# Fitting a nanobody to a Chloroflexota nucleotidyltransferase

This site, on a nucleotidyltransferase family protein from Chloroflexota, mixes oily and charged chemistry. A helix exposes aromatic rings and a methionine, with acidic side chains and prolines nearby. A binder must cover the nonpolar surface without stranding charges away from water.

Target: MAYNDIRAAQIEWSAESILDFLRQNRDTLRNMGVKKIGLFGSYVRGEQHSNSDIDLLFSMENMTFVRWMDVWNFLEDHFGSPVDLVPEQDLRIELRPLVLPEVRYVEGL

Starting nanobody: QVQLQESGGGLVQPGGSLRLSCAASGSVSSIKFMGWYRQPPGKQREWVATIFKDGFTMYADSVKGRFAISRDNAKNTVYLQMNDLKPEDTAVYYCNARLHRSESWGQGTQVTVSS

Folding the sequences together gives this model.
């Protein structure tokens, strides 16, 4: 099989397709220690443009840099787009009133 | 492309301090996070500390409380302040910058802690 670099082919993501991908991968995310994950930012508001980061708010059990990086790599590899993976406790205090009301979490983690 | 240049390594006695610098150039706006790794003699490279774009920091257990990572955004430079140095901190220290699906490494700077 000739494996082409499919990474160059951009996928047009939307709030719904991002959430569907996360739902389809709940078992993988759970196995990496993810407890909660949700979409916020321009994608959840339908205001994204072609170079927008996919903004995800998450929590994980026993977080370390290595474990954070595993989740981040998994997401960036599969979305093929830049991902901003933010731990809930690291969400800046001034941003919380804007982010928390809009975040759409994936169920069943 | 991002280029990294480390400096500040050297020979220091136990209990001493050193400050490492890592200057980034090139496509610096694309950097997601930067950090330091080290390779002790005869051992594999190991993670030391990371600073994220928003200023959040993480440290390996072996250096917590002794090392501090910081950043000067105007100079695109990350620092590693190393205090209370011990012989086991002897290593080549490497700066790393992570981008979307790529990364850059510096050439390394030697830190030797010797009595």
């Amino acid at each position: 099989m000739a494996y082409n670099d499919i990474r160059a082919a951009q996928i047009e993501w939307s709030a719904e397709s991002i959430l569907d991908f996360l739902r389809q991968n709940r078992d993988t995310l759970r196995n990496m220690g993810v407890k909660k994950i949700g979409l916020f930012g321009s994608y959840v508001r339908g205001e994204q443009h072609s170079n927008s980061d996919i903004d995800l708010l998450f929590s994980m059990e026993n977080m370390t840099f290595v474990r954070w990086m595993d989740v981040w790599n998994f997401l960036e590899d599969h979305f093929g787009s830049p991902v901003d993976l933010v731990p809930e406790q690291d969400l800046r205090i001034e941003l919380r009133p804007l982010v928390l009301p809009e975040v759409r979490y994936v169920e069943g983690l | 492309q991002v280029q990294l240049q480390e400096s500040g390594g050297g020979l220091v006695q136990p209990g001493g301090s050193l400050r490492l610098s890592c200057a980034a150039s090139g496509s610096v706006s694309s950097i997601k996070f930067m950090g330091w790794y080290r390779q002790p003699p005869g051992k594999q490279r190991e993670w030391v500390a990371t600073i994220f774009k928003d200023g959040f920091t993480m440290y390996a257990d072996s250096v917590k409380g002794r090392f501090a990572i910081s950043r000067d955004n105007a100079k695109n430079t990350v620092y590693l302040q190393m205090n209370d140095l011990k012989p086991e901190d002897t290593a080549v220290y490497y700066c790393n910058a992570r981008l979307h699906r790529s990364e850059s490494w510096g050439q390394g700077t030697q830190v030797t802690v010797s009595s």

All structures and binding outcomes here were computed, not measured. Numbering runs sequentially along each chain, not by an antibody scheme. Every changed residue belongs to the nanobody, and each round was compared with the working design, the best one up to that point.

## Round 1

K32->S removed a CDR1 lysine that paired with target D53 and lay against W72. H100->F replaced a CDR3 histidine that hydrogen-bonded to target E76 and touched S81 and P82. The pair was predicted to be beneficial and became the working design.

F100 covered the same patch plus target G80, perhaps suiting its flat backbone and proline surface. S32 made little contact, but binder K53 took up the salt bridge to target D53, and binder F56 reached target M63 and P87.

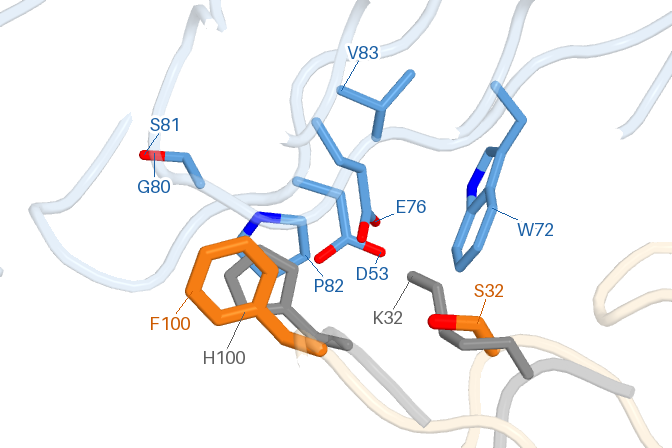
H100->F and K32->S near target D53, W72, E76 and P82, with old side chains gray, new ones orange and target residues blue. Throughout, dashed lines are the polar contacts of just the one model drawn; the discussion ignores those that don't recur across predictions.

## Round 2

F33->H altered a ring lying across target F65, W68, M69 and W72. R98->W replaced an arginine that touched target W72 and hydrogen-bonded to N73, while L99->A trimmed a residue grazing W72. The predicted effect was neutral, so the working design stayed.

H33 kept the same partners, suggesting that another flat ring could serve. W98 traded the hydrogen bond for contact with target M69.

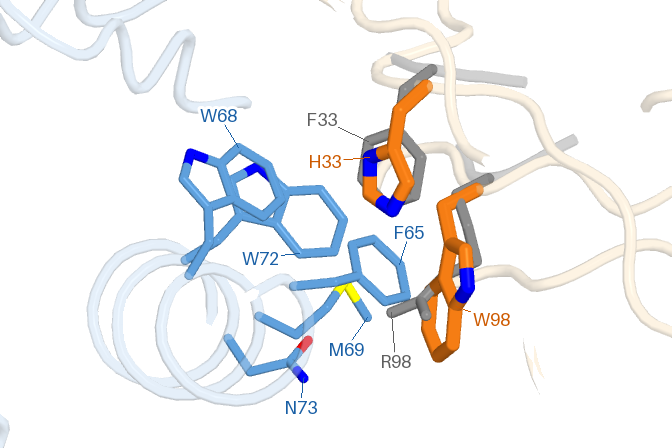
F33->H and R98->W beside target F65, W68, M69, W72 and N73.

## Round 3

F33->G removed the ring from the target's aromatic helix. F56->R replaced a CDR2 contact with target M63, P87 and D90, and F100->E altered the residue covering target E76 and G80 to P82. These changes were predicted to be strongly deleterious.

No reliable binding arrangement emerged. Losing so much aromatic surface, and placing an acid near target E76, were plausible causes.

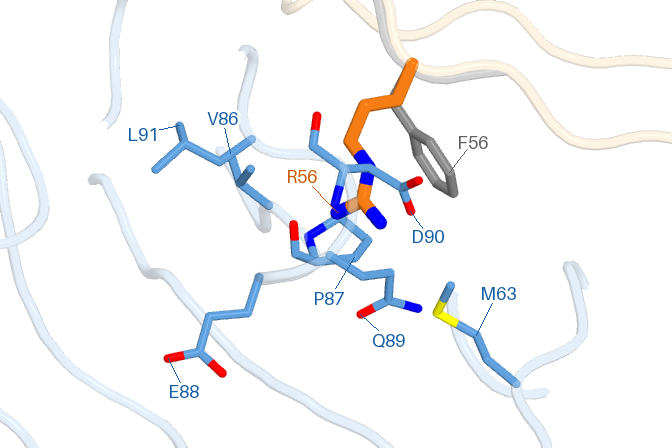
F56->R overlaid on the working design's complex, near target M63, P87 and D90.

## Round 4

F56->L shrank the side chain against target M63, P87 and D90, and M58->I branched one that touched target T64 and F65. The prediction was deleterious.

L56 retained only D90, while I58 met F65 and W68. Binder K53 lost its salt bridge and F33 and F52 each loosened, although R101 gained target D77. Leucine was probably too short to span the patch.

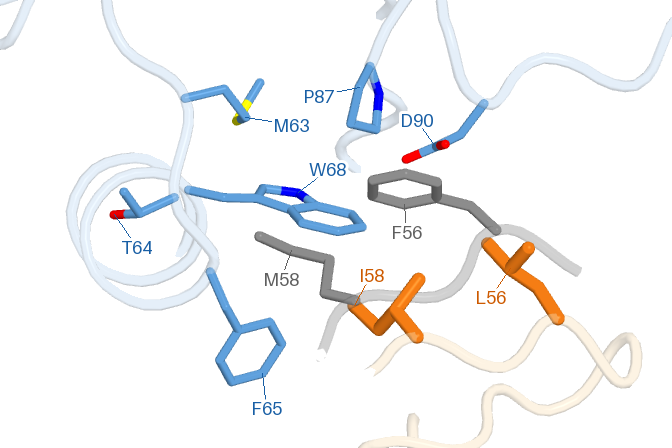
M58->I and F56->L among target M63, T64, F65, W68, P87 and D90.

## Round 5

D54->T removed a CDR2 acid close to the like-charged target D84. F100->L replaced the ring over target E76 and G80 to P82. Together they were predicted to be deleterious.

T54 only brushed target V86, and L100 let go of S81 and P82. That lost coverage may have outweighed both the relief of repulsion and binder R101's new contact with target Y3.

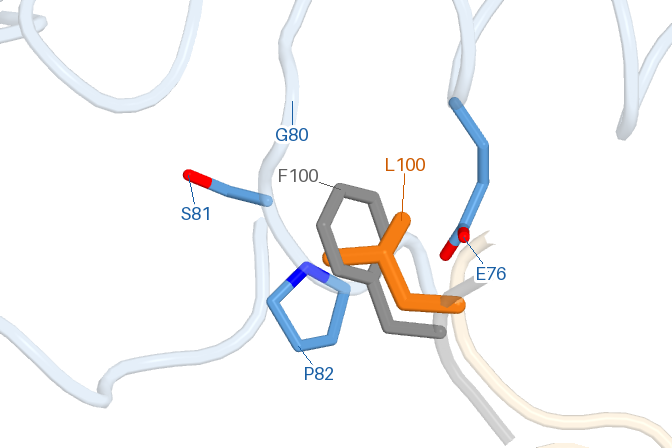
F100->L beside target E76, G80, S81 and P82.

## Round 6

F52->W enlarged the CDR2 ring against target F65 and W68, and D54->S removed the charge near target D84. This combination came out neutral in the prediction and was not kept.

W52 held both aromatic partners and position 54 made a backbone hydrogen bond to target R92, but binder F33 lost target M69. Gains and losses may have cancelled.

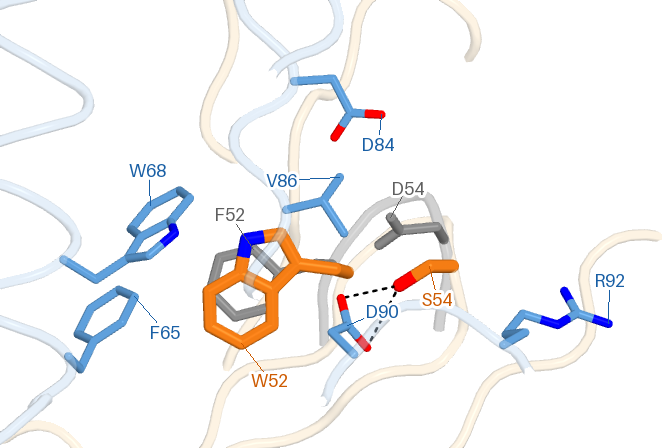
F52->W and D54->S near target F65, W68, D84 and R92.

## Round 7

F33->V replaced the ring on target F65, W68, M69 and W72, and F56->L the ring on target M63, P87 and D90. A strongly deleterious effect was predicted.

The nanobody could not be placed with confidence. Since round 4 had retained a modelled interface with L56, valine at 33 probably added to the damage.

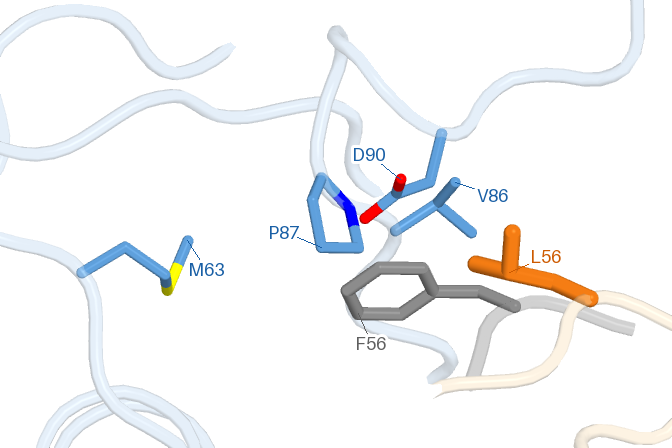
F56->L near target M63, V86, P87 and D90.

## Round 8

M34->T changed a CDR1 residue without steady target contact. F56->W enlarged the ring against target M63, P87 and D90, and R98->Q replaced the arginine touching target W72 and N73. The set was predicted to be beneficial and became the working design.

W56 gave up M63 but spread across target W68, V86, P87 and D90. Q98 kept W72 without the hydrogen bond to N73. The broader ring was a likely contributor, though no variant isolated it.

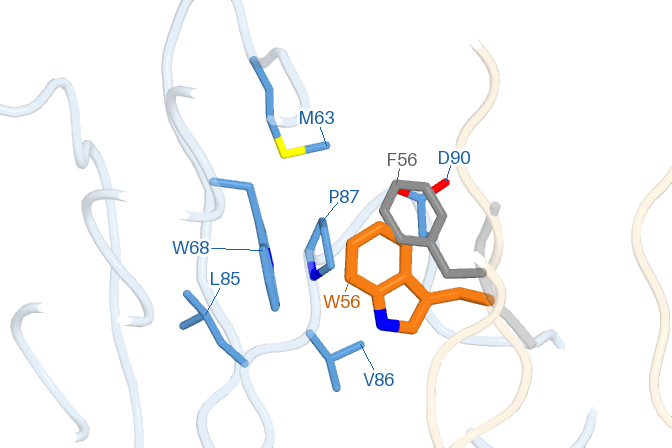
F56->W among target M63, W68, V86, P87 and D90.

## Round 9

V28->I altered a CDR1 residue away from the interface, D54->A removed the acid near target D84, and L99->H replaced a light contact with target W72. The result was predicted to be deleterious.

A54 skimmed target D84, V86 and R92, while the other contacts were unchanged. They offered no clear explanation.

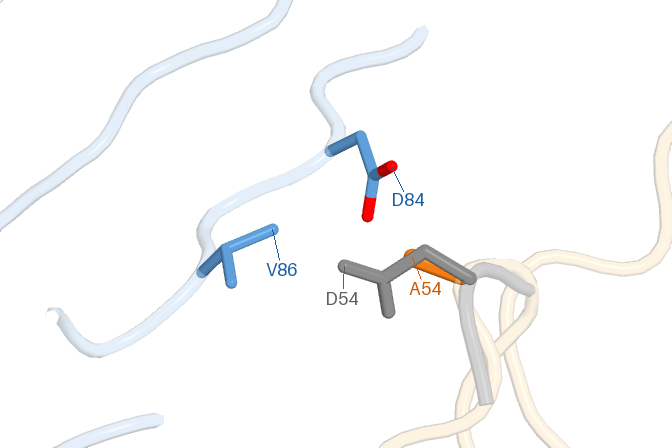
D54->A beside target D84 and V86.

## Round 10

I31->L and S102->T changed residues with no lasting target contact, and D54->A removed the charge near target D84. Prediction marked these changes as deleterious.

A54 lay loosely by target D84 and V86. Binder S32 gained target W72 and R101 formed a salt bridge with target D77, but binder M58 lost a contact with target M63. An effect on loop shape was possible, though the cause remained unclear.

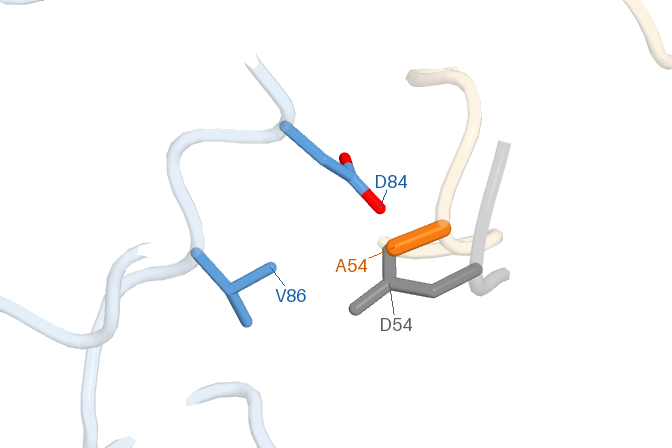
D54->A near target D84 and V86.

## Round 11

Within CDR2, T50->I changed a contact with target F65, F52->R replaced the ring against target F65 and W68, and D54->P replaced the acid near target D84. The trio was predicted to be severely deleterious.

No dependable complex was obtained. Arginine may have buried a charge among aromatics, and proline may have distorted the loop.

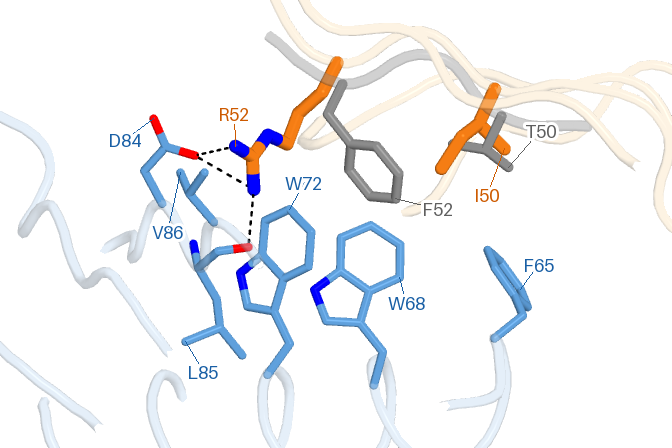
F52->R and T50->I near target F65, W68 and W72.

## Round 12

Q98->A shortened the side chain against target W72, and F100->Y added a hydroxyl to the ring over target E76 and G80 to P82. The predicted outcome was deleterious.

Y100 kept its partners and hydrogen-bonded to the backbone of G80 and S81, but A98 lost the target. Uncovering W72 may have cost more than those bonds, which compete with water, could repay.

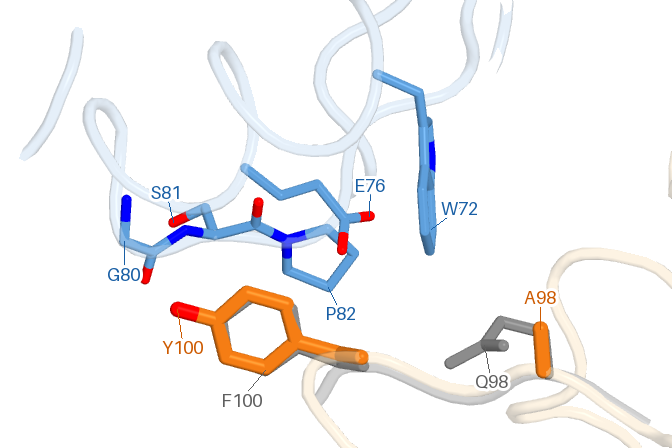
F100->Y and Q98->A beside target W72, E76, G80, S81 and P82.

## Round 13

S32->H enlarged a residue that grazed target W72 and E76, and F100->L replaced the ring over target E76 and G80 to P82. This pair was predicted to be strongly deleterious.

H32 pressed against target W72 and P82, while L100 made only faint contacts. Histidine may have crowded a leucine already poorly shaped for the patch.

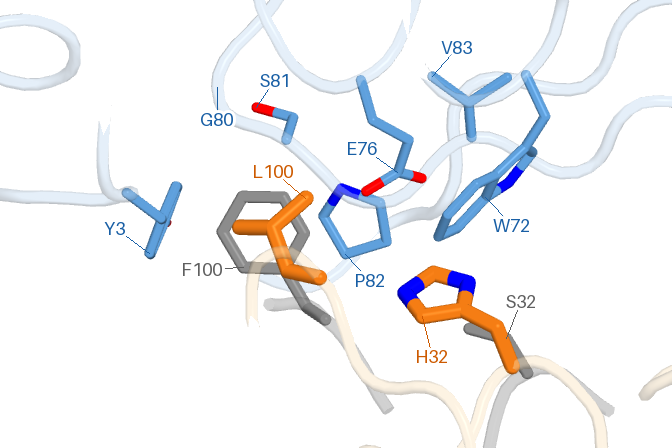
F100->L and S32->H around target W72, E76 and P82.

## Round 14

S32->N altered the light contact with target W72 and E76, and F52->S removed the ring against target F65 and W68. The effect was predicted to be sharply deleterious.

N32 remained peripheral, whereas S52 no longer reached the target. Lost aromatic packing was the likelier cause.

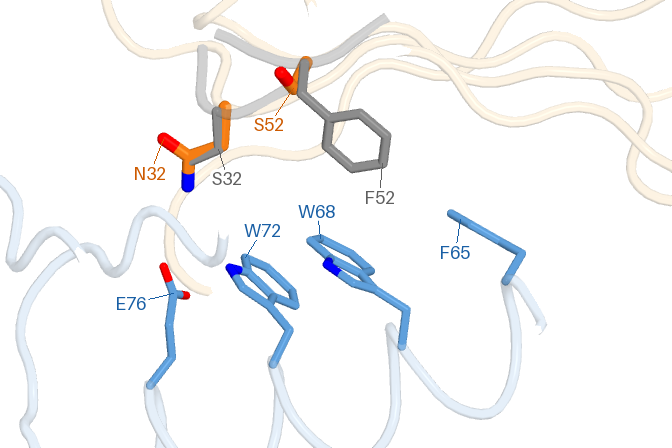
S32->N and F52->S near target F65, W68, W72 and E76.

## Round 15

T50->D put an acid where threonine touched target F65, and F100->L replaced the ring over target E76 and G80 to P82. The prediction was strongly deleterious.

The model found no trustworthy placement. Burying a carboxylate against F65 probably compounded the loss of the ring.

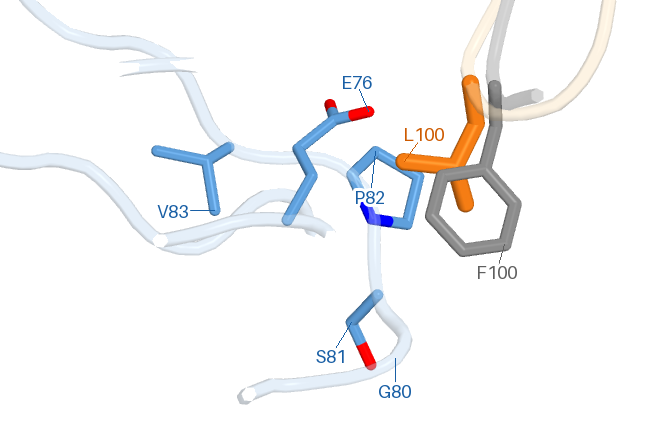
F100->L overlaid on the working design's complex, beside target E76, G80, S81 and P82.

## Round 16

V28->I and S102->T changed residues off the interface, and L99->H replaced a glancing contact with target W72. They were collectively predicted to be deleterious.

None of the new residues held the target, and binder M58 lost target M63. These small differences did little to explain the outcome.

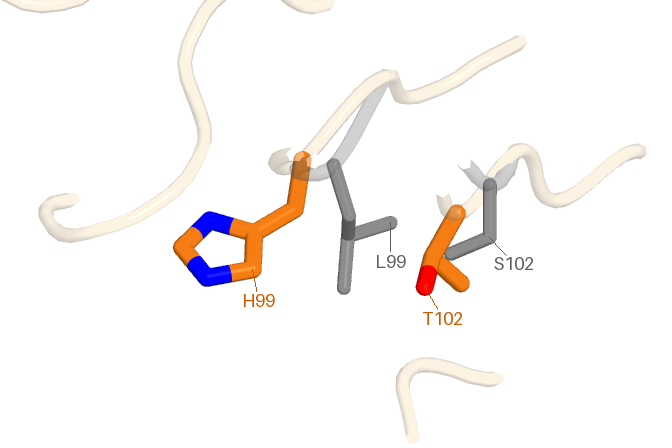
L99->H and S102->T, with no target residue close enough to be drawn.

## Round 17

S32->G removed a side chain brushing target W72 and E76, and L99->R replaced one brushing W72. The pair was predicted to be neutral and was not adopted.

Neither new residue made steady contact, suggesting that those light touches contributed little.

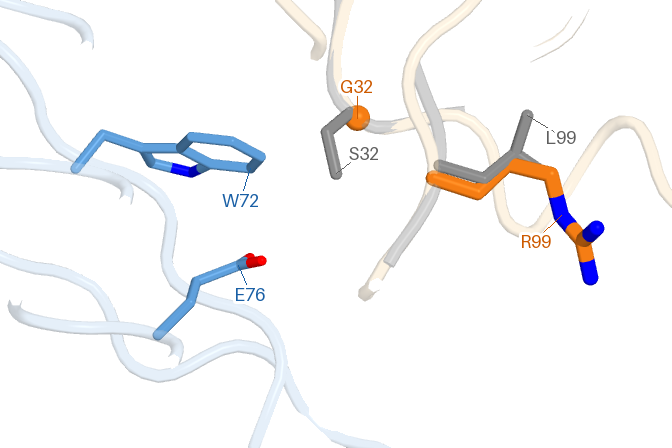
S32->G and L99->R near target W72 and E76.

## Round 18

G55->D added an acid at a CDR2 position skimming target R92, and F100->G removed the ring over target E76 and G80 to P82. A strongly deleterious result was predicted.

D55 did not engage R92, and G100 merely grazed target W72. Binder M58 lost target M63, while S32 gained target W72 and R101 paired with target D77. Those gains apparently could not offset the vacated patch or any strain from replacing glycine.

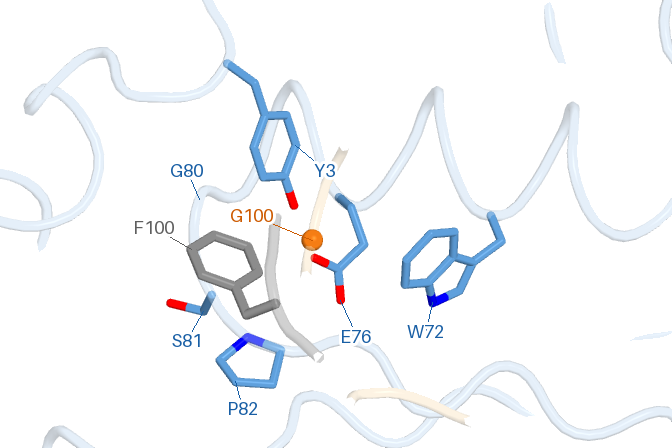
F100->G near target W72, E76, G80, S81 and P82.

## What this target wants from a binder

The best design came from round 8 and carried K32->S, M34->T, F56->W, R98->Q and H100->F. It was predicted to bind far better than the start, with a confidently modelled interface.

Final nanobody: QVQLQESGGGLVQPGGSLRLSCAASGSVSSISFTGWYRQPPGKQREWVATIFKDGWTMYADSVKGRFAISRDNAKNTVYLQMNDLKPEDTAVYYCNAQLFRSESWGQGTQVTVSS

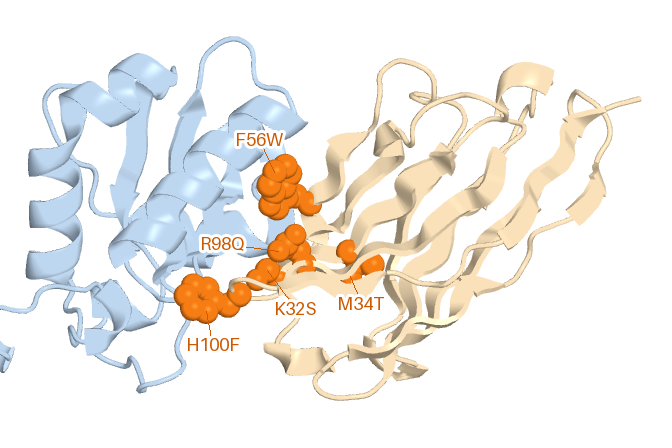
The final complex, with the target pale blue, the nanobody pale orange and side chains that differ from the start as orange spheres.

The predictions favored flat rings at binder positions 33 and 52, against the target helix bearing F65, W68, M69 and W72. They favored tryptophan at 56, spanning target W68, V86, P87 and D90, and phenylalanine at 100, over target E76 and G80 to P82. Binder W47, T50 and M58 surrounded target F65, and Q98 was long enough to reach target W72. At the rim, binder K53 paired with target D53, and R101 hydrogen-bonded to the backbone of target D77.

The predictions disfavored designs with small, aliphatic or charged replacements for those rings, or an acid at 50. Position 32 did well with a small residue. Replacing binder D54 never yielded a predicted improvement, despite its like-charged neighbor, and extra polar bonds did not rescue designs that lost packing. Because changes always came in groups, these preferences remained inferences.